Scientist: The target is an AraC family transcriptional regulator from Brevibacterium, possibly just one domain of it.

Target sequence: MSRAAAAGAGGGPAVEIAKCAAVPTAAAAFADVAFDRLPELYDRVFSQLFAALVGRGIEPAGAPYGLYTRVGETVDVQIGVPLGAALVEPFALDEEVEIRGFELPAGTVASTVHVGGYDGLPAAWQALVAELRAAGREAVQPCWEVYLDQPQPGGDPRGLRTELVTLVR

Starting minibinder: DFFFNLQIIAFFRHLSFLRYQPSDPVSADDLRRRFRRFFRRNVRRFLRENGEDGGVTEEELERLLRRNEESVERFIERYQ

Modelled complex:
């Protein structure tokens, strides 16, 4: 109806800019992670977290996410799910992983939805950052990915949706 | 550096996808070739968009590639 968000006008995915409130989450935080460890950590958290929350009477309020607070030669990452209310008590997911309360930060954010497999995420991030720069804005930390659809064994990655979100200065 | 390294993270997120799509296995040699192509393409794109003059030599590019290839080798060892 309205074209105020300029959806699809530039030939790439639409970039939305909005002011957002903080969103409470339940997540595991990992510091100084080698990049090659990321697949293992995502699998470890996501394979257990939903059942653990439901078993405690806590219903996730949205899709699972990964949030990056520092990215250099290693990464600091939170892997979790949003909640409708702040997590009351931390809990052990397994012998090595603890789930704690965190937040998706409040602020002005830019977001876009990537449709396709994860092999397209690098170009999608670069396009988002480039579009912000062209508009005179700056993407700043933290940034996060929201995995709107979960990959399935043997599934078709062409429809897989991943939302990319970053704070904007 | 943050968003450049975020692009490298996305490559490794793609590799975790293999656990959910086993019908299309990728050999170690093919993975190494995909990473080298991916890395060189993304470095070239990043430099073009950020206007860095004379900041990256062939020597420096090779050093960055080698560092990230070590991460790929560690992933291959774990994935097997």
């Amino acid at each position: 109806m309205s074209r105020a968000a300029a959806a699809g006008a530039g030939g790439g995915p639409a970039v939305e800019i909005a002011k957002c409130a903080a969103v409470p989450t339940a997540a595991a935080a990992f510091a100084d992670v080698a990049f090659d460890r990321l697949p293992e950590l995502y699998d470890r958290v996501f394979s257990q977290l939903f059942a653990a929350l439901v078993g405690r009477g806590i219903e996730p309020a949205g899709a699972p996410y990964g949030l990056y607070t520092r990215v250099g030669e290693t990464v600091d990452v939170q892997i979790g799910v949003p909640l409708g209310a702040a997590l009351v008590e931390p809990f052990a997911l397994d012998e090595e992983v603890e789930i704690r309360g965190f937040e998706l930060p409040a602020g002005t954010v830019a977001s876009t939805v990537h449709v396709g497999g994860y092999d397209g995420l690098p170009a999608a991030w670069q396009a988002l950052v480039a579009e912000l720069r062209a508009a005179g804005r700056e993407a700043v930390q933290p940034c996060w990915e929201v995995y709107l659809d979960q990959p399935q064994p043997g599934g078709d990655p062409r429809g897989l949706r991943t939302e990319l979100v970053t704070l904007v200065r | 550096d943050f968003f450049f390294n975020l692009q490298i993270i996305a490559f490794f997120r793609h590799l975790s996808f293999l656990r959910y799509q086993p019908s299309d296995p990728v050999s170690a040699d093919d993975l190494r070739r995909r990473f080298r192509r991916f890395f060189r393409r993304n470095v070239r794109r990043f430099l073009r968009e950020n206007g860095e003059d004379g900041g990256v030599t062939e020597e420096e590019l090779e050093r960055l590639l080698r560092r990230n290839e070590e991460s790929v080798e560690r992933f291959i060892e774990r994935y097997q």

Colleague: All structures and binding outcomes here are computed, not measured.

Scientist: The first variant makes F3L and V56L in the binder. What do the old residues touch?

Colleague: Phe3, in the first helix, rests against the target's Trp125, Val129, Ala139 and Cys143. Val56, in a loop, has no lasting target contact. The variant is predicted to bind better and becomes the incumbent. Leu3 keeps Trp125 and Val129 and adds Gln126, while the binder's Phe2 takes over Ala139. Leucine may fit this helical surface more comfortably, though Leu56 could contribute from outside the interface.

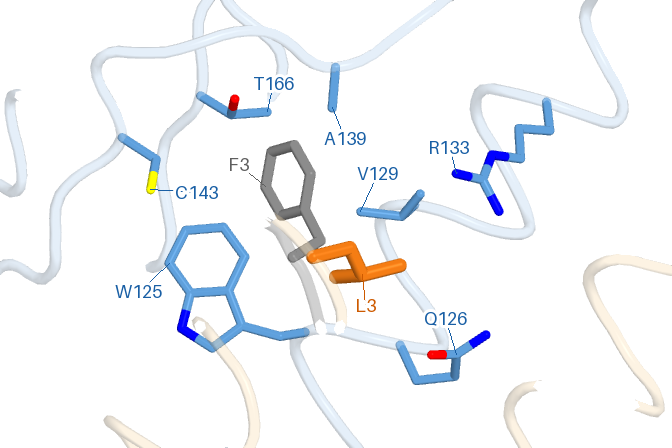
F3L beside target residues including Trp125, Gln126 and Val129, with the old side chain gray, the new one orange and the target's residues blue. Only one of the repeated predictions is pictured each time, with dashes for its possible hydrogen bonds; the text goes by what most predictions agree on, which may be fewer bonds.

Scientist: What about H14Y with R45N?

Colleague: His14 lies against the target's Tyr118 and Asp119, and Arg45, in the binder's second helix, against its Gln126. This is a predicted gain, and both changes carry forward. Tyr14 keeps the same partners, perhaps covering them better with its larger ring. Asn45 lets go of the target, while the binder's Tyr79 reaches target Glu40. Either change could be responsible.

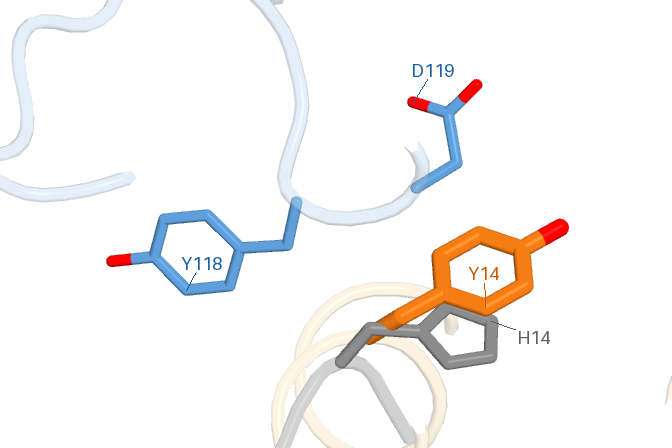
H14Y with the target's Tyr118 and Asp119.

Scientist: How does L6Y fare with Y79H?

Colleague: Leu6 nestles among the target's Tyr68, Trp125 and Cys143. Tyr79, in the third helix, touches target Pro39 and Glu40, hydrogen-bonding to the latter's backbone. The pair is predicted to bind worse, so the incumbent stays. Tyr6 shifts toward Leu121 and Pro122 and hydrogen-bonds to Glu145, but leaves Tyr68 and Cys143. His79 loses contact altogether. The new bond may not repay the lost packing.

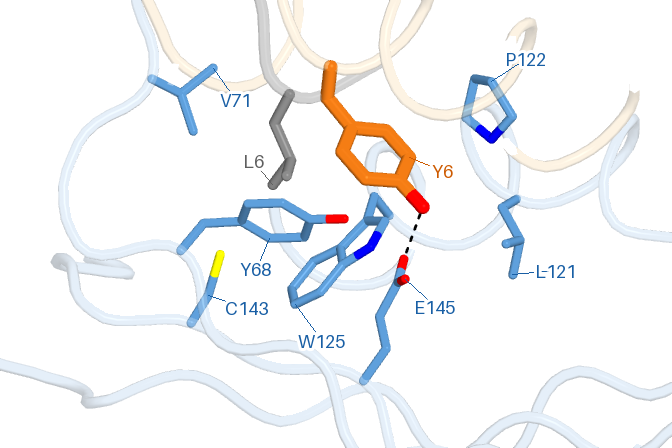
L6Y among target residues including Tyr68, Trp125 and Glu145.

Scientist: Suppose we combine A10I, R13E and R67K.

Colleague: Ala10 touches the target's Leu121 and Pro122. Arg13 lies among its Tyr42, Tyr118 and Tyr147, hydrogen-bonding to the last, and Arg67 forms a salt bridge with its Glu73. The result is a large predicted loss. Ile10 adds Trp125, and Lys67 keeps the bridge. Glu13 hydrogen-bonds to Tyr42 and Tyr68 but sits near the target's Glu145. Charge repulsion is a plausible cause, though crowding by Ile10 could matter too.

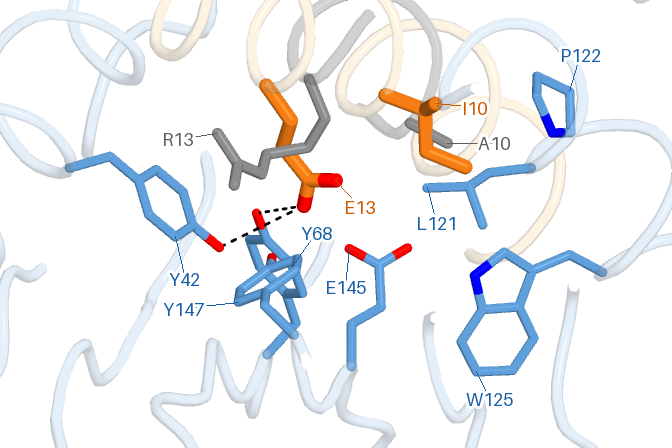
R13E and A10I with target residues including Tyr42, Trp125 and Glu145.

Scientist: And L6V, R13F and L64N together?

Colleague: Leu6 and Arg13 have the partners just described, and Leu64 leans on the target's Glu73. This variant is predicted to bind far worse. Val6 loses Tyr68 and Cys143, and Asn64 leaves the target. Phe13 still lies among the tyrosines but cannot hydrogen-bond to Tyr147. Both replacements for Arg13 lose that bond and the positive charge, suggesting these matter, although neither comes alone.

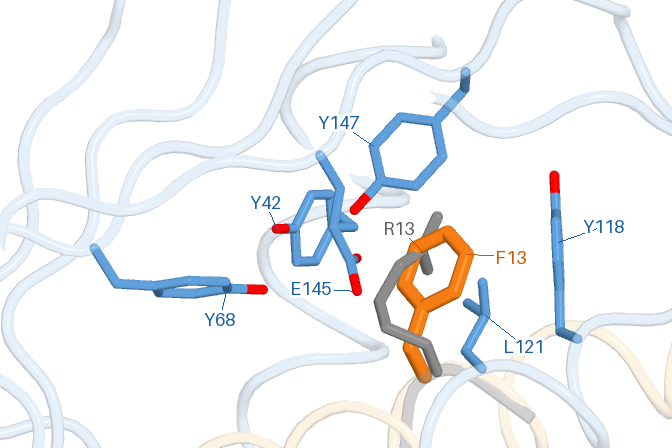
R13F among target residues including Tyr42, Tyr118 and Tyr147.

Scientist: What happens with S16H and Y79R?

Colleague: Ser16 touches the target's Pro39, and Tyr79 its Pro39 and Glu40. The predicted loss is large. His16 adds a hydrogen bond to target Asp43, but Arg79 finds no steady partner, and the binder's Arg13 loses its bond to Tyr147. The bulkier histidine may nudge the first helix, or the tyrosine may be missed.

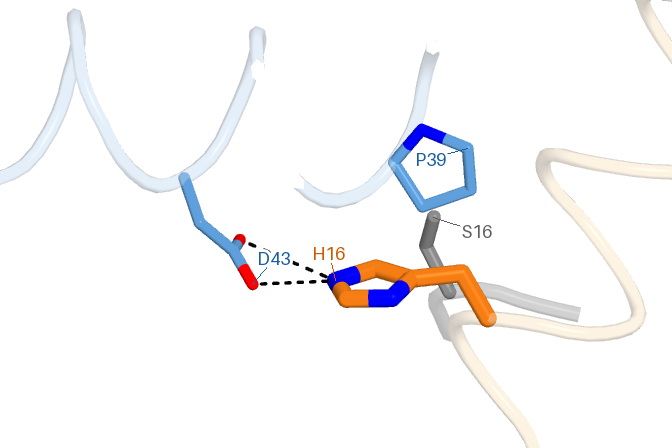
S16H with the target's Pro39 and Asp43.

Scientist: How about L47K alone?

Colleague: Leu47 sits in the second helix, out of steady contact with the target. The variant is predicted to bind better and becomes the incumbent. Lys47 makes no contact either. The binder's Ser71 gains a hydrogen bond to target Asp36, while its Gln7 and Tyr79 lose theirs to the target backbone. The contacts don't explain the gain.

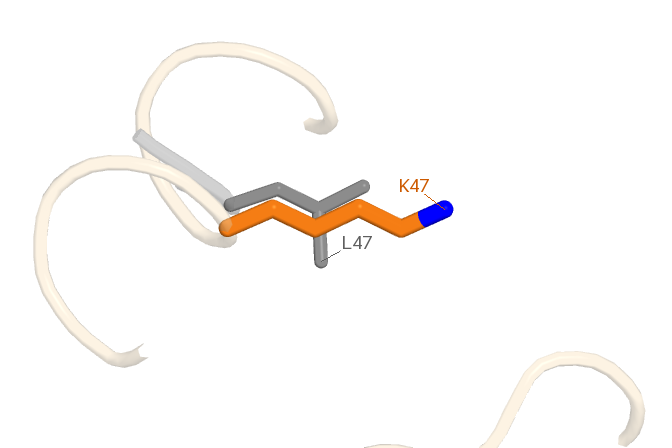
L47K, with no target residue close enough to draw.

Scientist: What do F2L and V26Q do?

Colleague: Phe2 covers the target's Val71, Ala139, Val140 and Gln141, while Val26 is a loop residue with no steady target contact. Together they are predicted to bind much worse. Leu2 trades Ala139 for Cys143, and the binder's Leu6, Phe17 and Tyr20 each lose a partner. Such scattered losses suggest the first helix shifts, but either change could cause that.

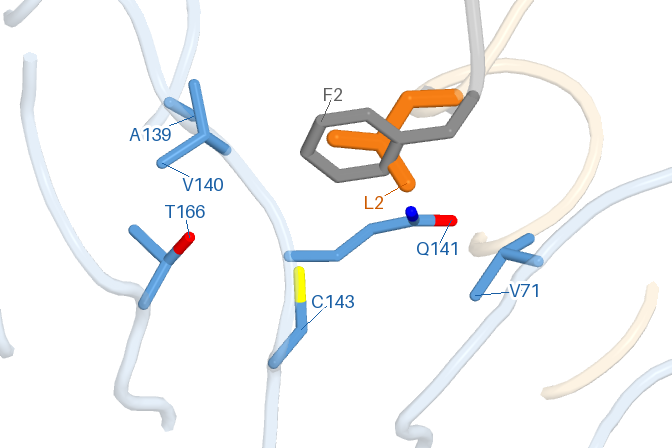
F2L near target residues including Val71, Ala139 and Cys143.

Scientist: Take R19K, G51P and S71G.

Colleague: Arg19 forms a salt bridge with the target's Asp43, Gly51 is in a loop off the interface, and Ser71 hydrogen-bonds to target Asp36. They give a predicted gain, and all three are kept. Lys19 preserves the bridge, Gly71 only grazes Asp36, and Pro51 makes no contact. The binder's Gln7 regains its bond to the backbone of target Pro122, and Asn45 bonds to target Gln126. Proline may stiffen the loop, but the credit can't be divided.

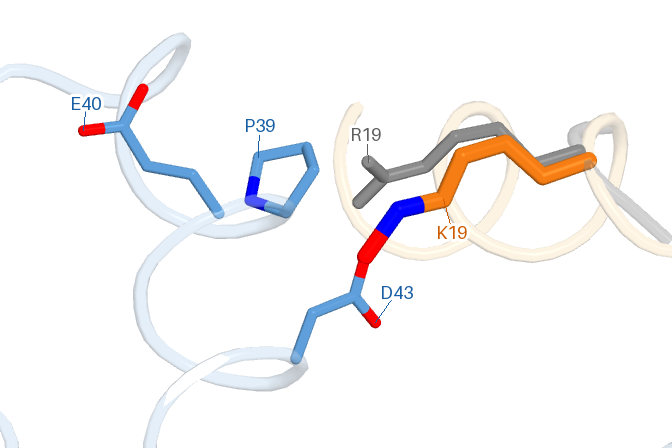
R19K with the target's Pro39, Glu40 and Asp43.

Scientist: And F38R by itself?

Colleague: Phe38, in the second helix, rests on the target's Pro122. Binding is predicted to be worse. Arg38 still touches that proline, and the binder's Glu49 gains a salt bridge to target Arg133, but Asn45 loses its bond to Gln126. A nonpolar ring probably suits the proline better than a flexible, charged chain.

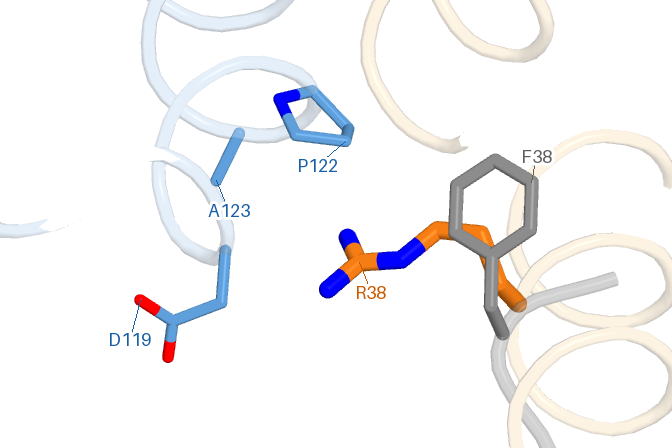
F38R with the target's Asp119, Pro122 and Ala123.

Scientist: What if F2L comes with S16D?

Colleague: Phe2 still covers the same patch around the target's Val71 and Ala139, and Ser16 touches its Pro39. Predicted binding is about unchanged, so the incumbent stays. Leu2 again swaps Ala139 for Cys143, and Asp16 keeps Pro39 despite the like charge of target Asp43 nearby. Leu2 thus seems tolerable, which casts suspicion on V26Q earlier, though the background and companion change both differ.

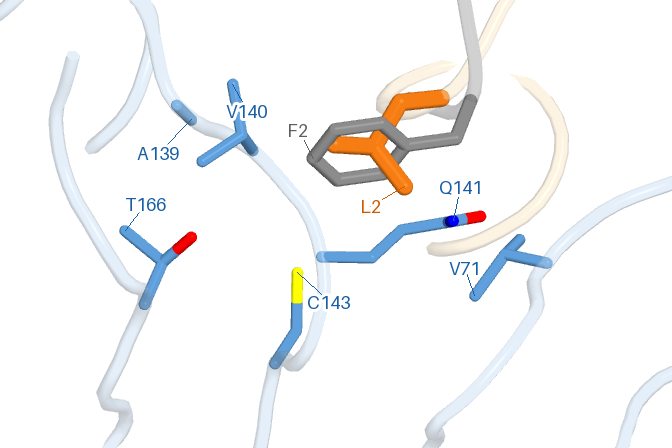
F2L beside target residues including Val71, Val140 and Gln141.

Scientist: How do N5I and I9W turn out?

Colleague: Asn5 touches the target's Phe35 and hydrogen-bonds to its Gly72 backbone. Ile9 fills a hydrophobic site lined by target Phe35, Leu38, Tyr68, Val71 and Val75. A large predicted loss follows. Ile5 touches only Val71, with no hydrogen bond, and Trp9 only Tyr68. Tryptophan is probably too big for the site, and the missing bond may add to the cost.

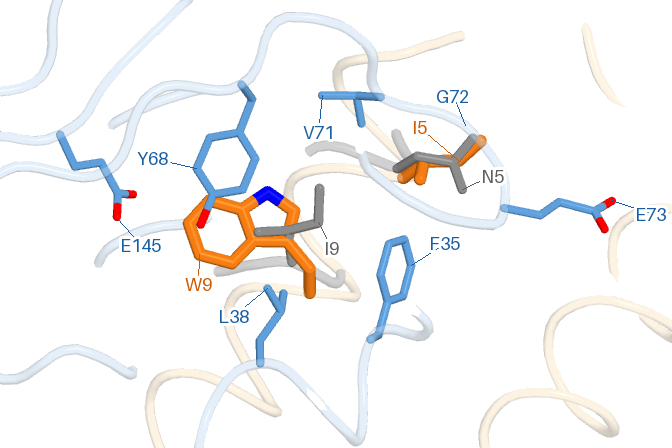
I9W and N5I with target residues including Phe35, Tyr68 and Gly72.

Scientist: What about L6F with E49Y?

Colleague: Leu6 sits among the target's Tyr68, Trp125 and Cys143, and Glu49 just brushes its Gln126. The variant is predicted to bind far worse. Phe6 keeps those partners and adds Val71, and Tyr49 reaches Ala130. However, the binder's Phe2 slips off Ala139 and Val140, as it does with Tyr6, and Asp1 loses its salt bridge to target Arg133. A ring at position 6 may displace the start of the helix, though neither ring is tried alone.

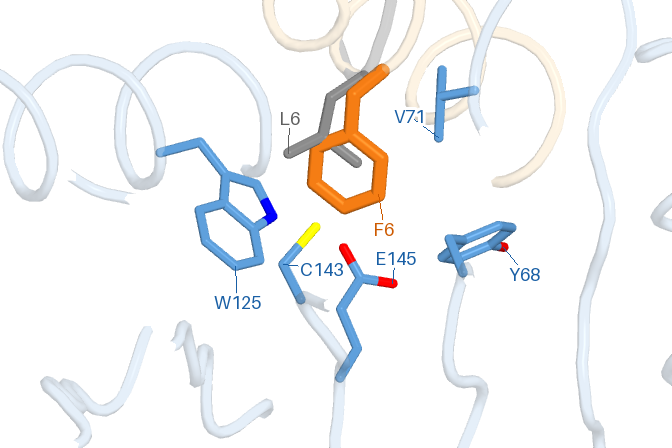
L6F among target residues including Tyr68, Trp125 and Cys143.

Scientist: And F38Y with G71L?

Colleague: Phe38 rests on the target's Pro122, and Gly71 hardly reaches its Asp36. Here the predicted loss is large. Tyr38 keeps Pro122, and Leu71 meets Phe35 and Asp36, but the binder's Leu3 loses Gln126 and Gln7 loses its bond to Pro122. Leucine may wedge the partners apart, or the added hydroxyl may fit poorly.

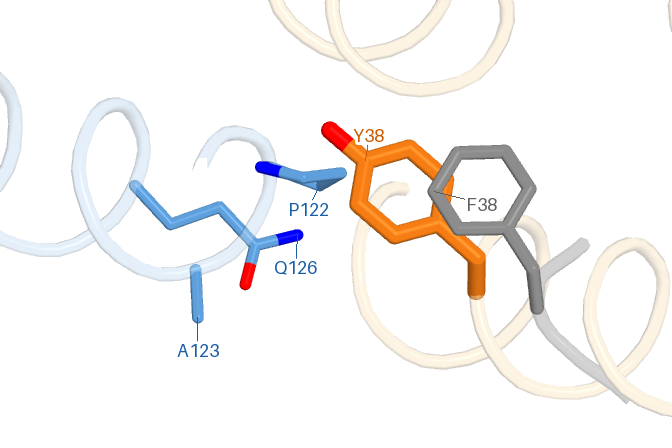
F38Y with the target's Pro122, Ala123 and Gln126.

Scientist: What does I8K do?

Colleague: Ile8, in the first helix, lies against the target's Phe35. The variant is predicted to bind much worse. Its placement on the target is too uncertain to describe new contacts. A charge may disrupt this hydrophobic patch or the binder's own packing.

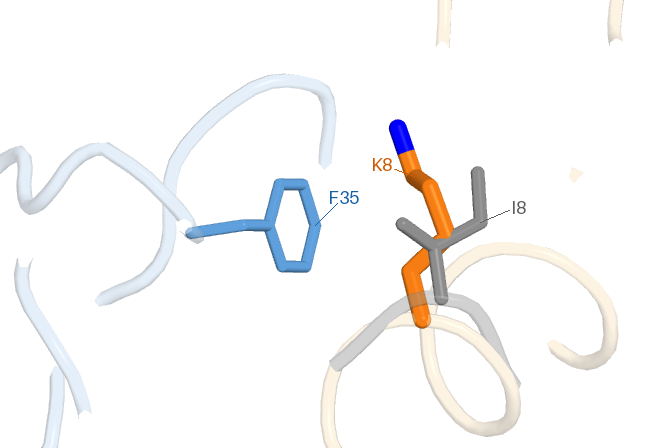
I8K with the target's Phe35.

Scientist: Which design is best overall?

Colleague: The one carrying F3L, H14Y, R19K, R45N, L47K, G51P, V56L and S71G. It is predicted to bind far better than the start, with a confidently modelled interface.

Final sequence: DFLFNLQIIAFFRYLSFLKYQPSDPVSADDLRRRFRRFFRRNVRNFKRENPEDGGLTEEELERLLRRNEEGVERFIERYQ

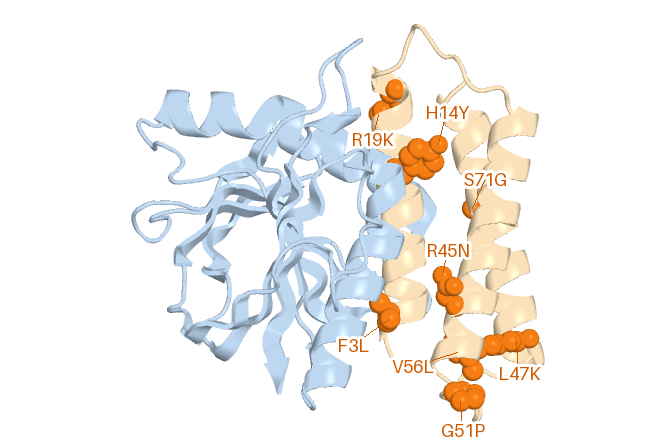
The whole final complex, with the target pale blue, the binder pale orange and side chains that differ from the start as orange spheres.

Scientist: So what does this target want from a binder?

Colleague: The predictions favor a first helix with snug hydrophobic side chains: Leu3 and Leu6 by the target's Trp125, Ile8 and Ile9 by its Phe35, and phenylalanine, or perhaps leucine, at position 2. Further along, they favor Arg13 among the target's tyrosines and aromatic Tyr14, Phe17 and Tyr20, though those last two are never varied. Binder Phe38 suits target Pro122, and Asn5 and Gln7 hydrogen-bond to the target backbone. At the rim, the binder's Lys19, Arg63, Arg74 and Arg78 pair with target Asp43, Glu73, Asp36 and Glu40, respectively.

The clearest things to avoid are lysine at binder position 8 and arginine at 38, each tried alone. Combined changes also argue against rings or valine at 6, tryptophan at 9, replacing Arg13 or Tyr79, and bulk at 10, 16 or 71. Added contacts often accompany predicted losses, so the predictions favor keeping the first helix well seated over simply touching more of the target.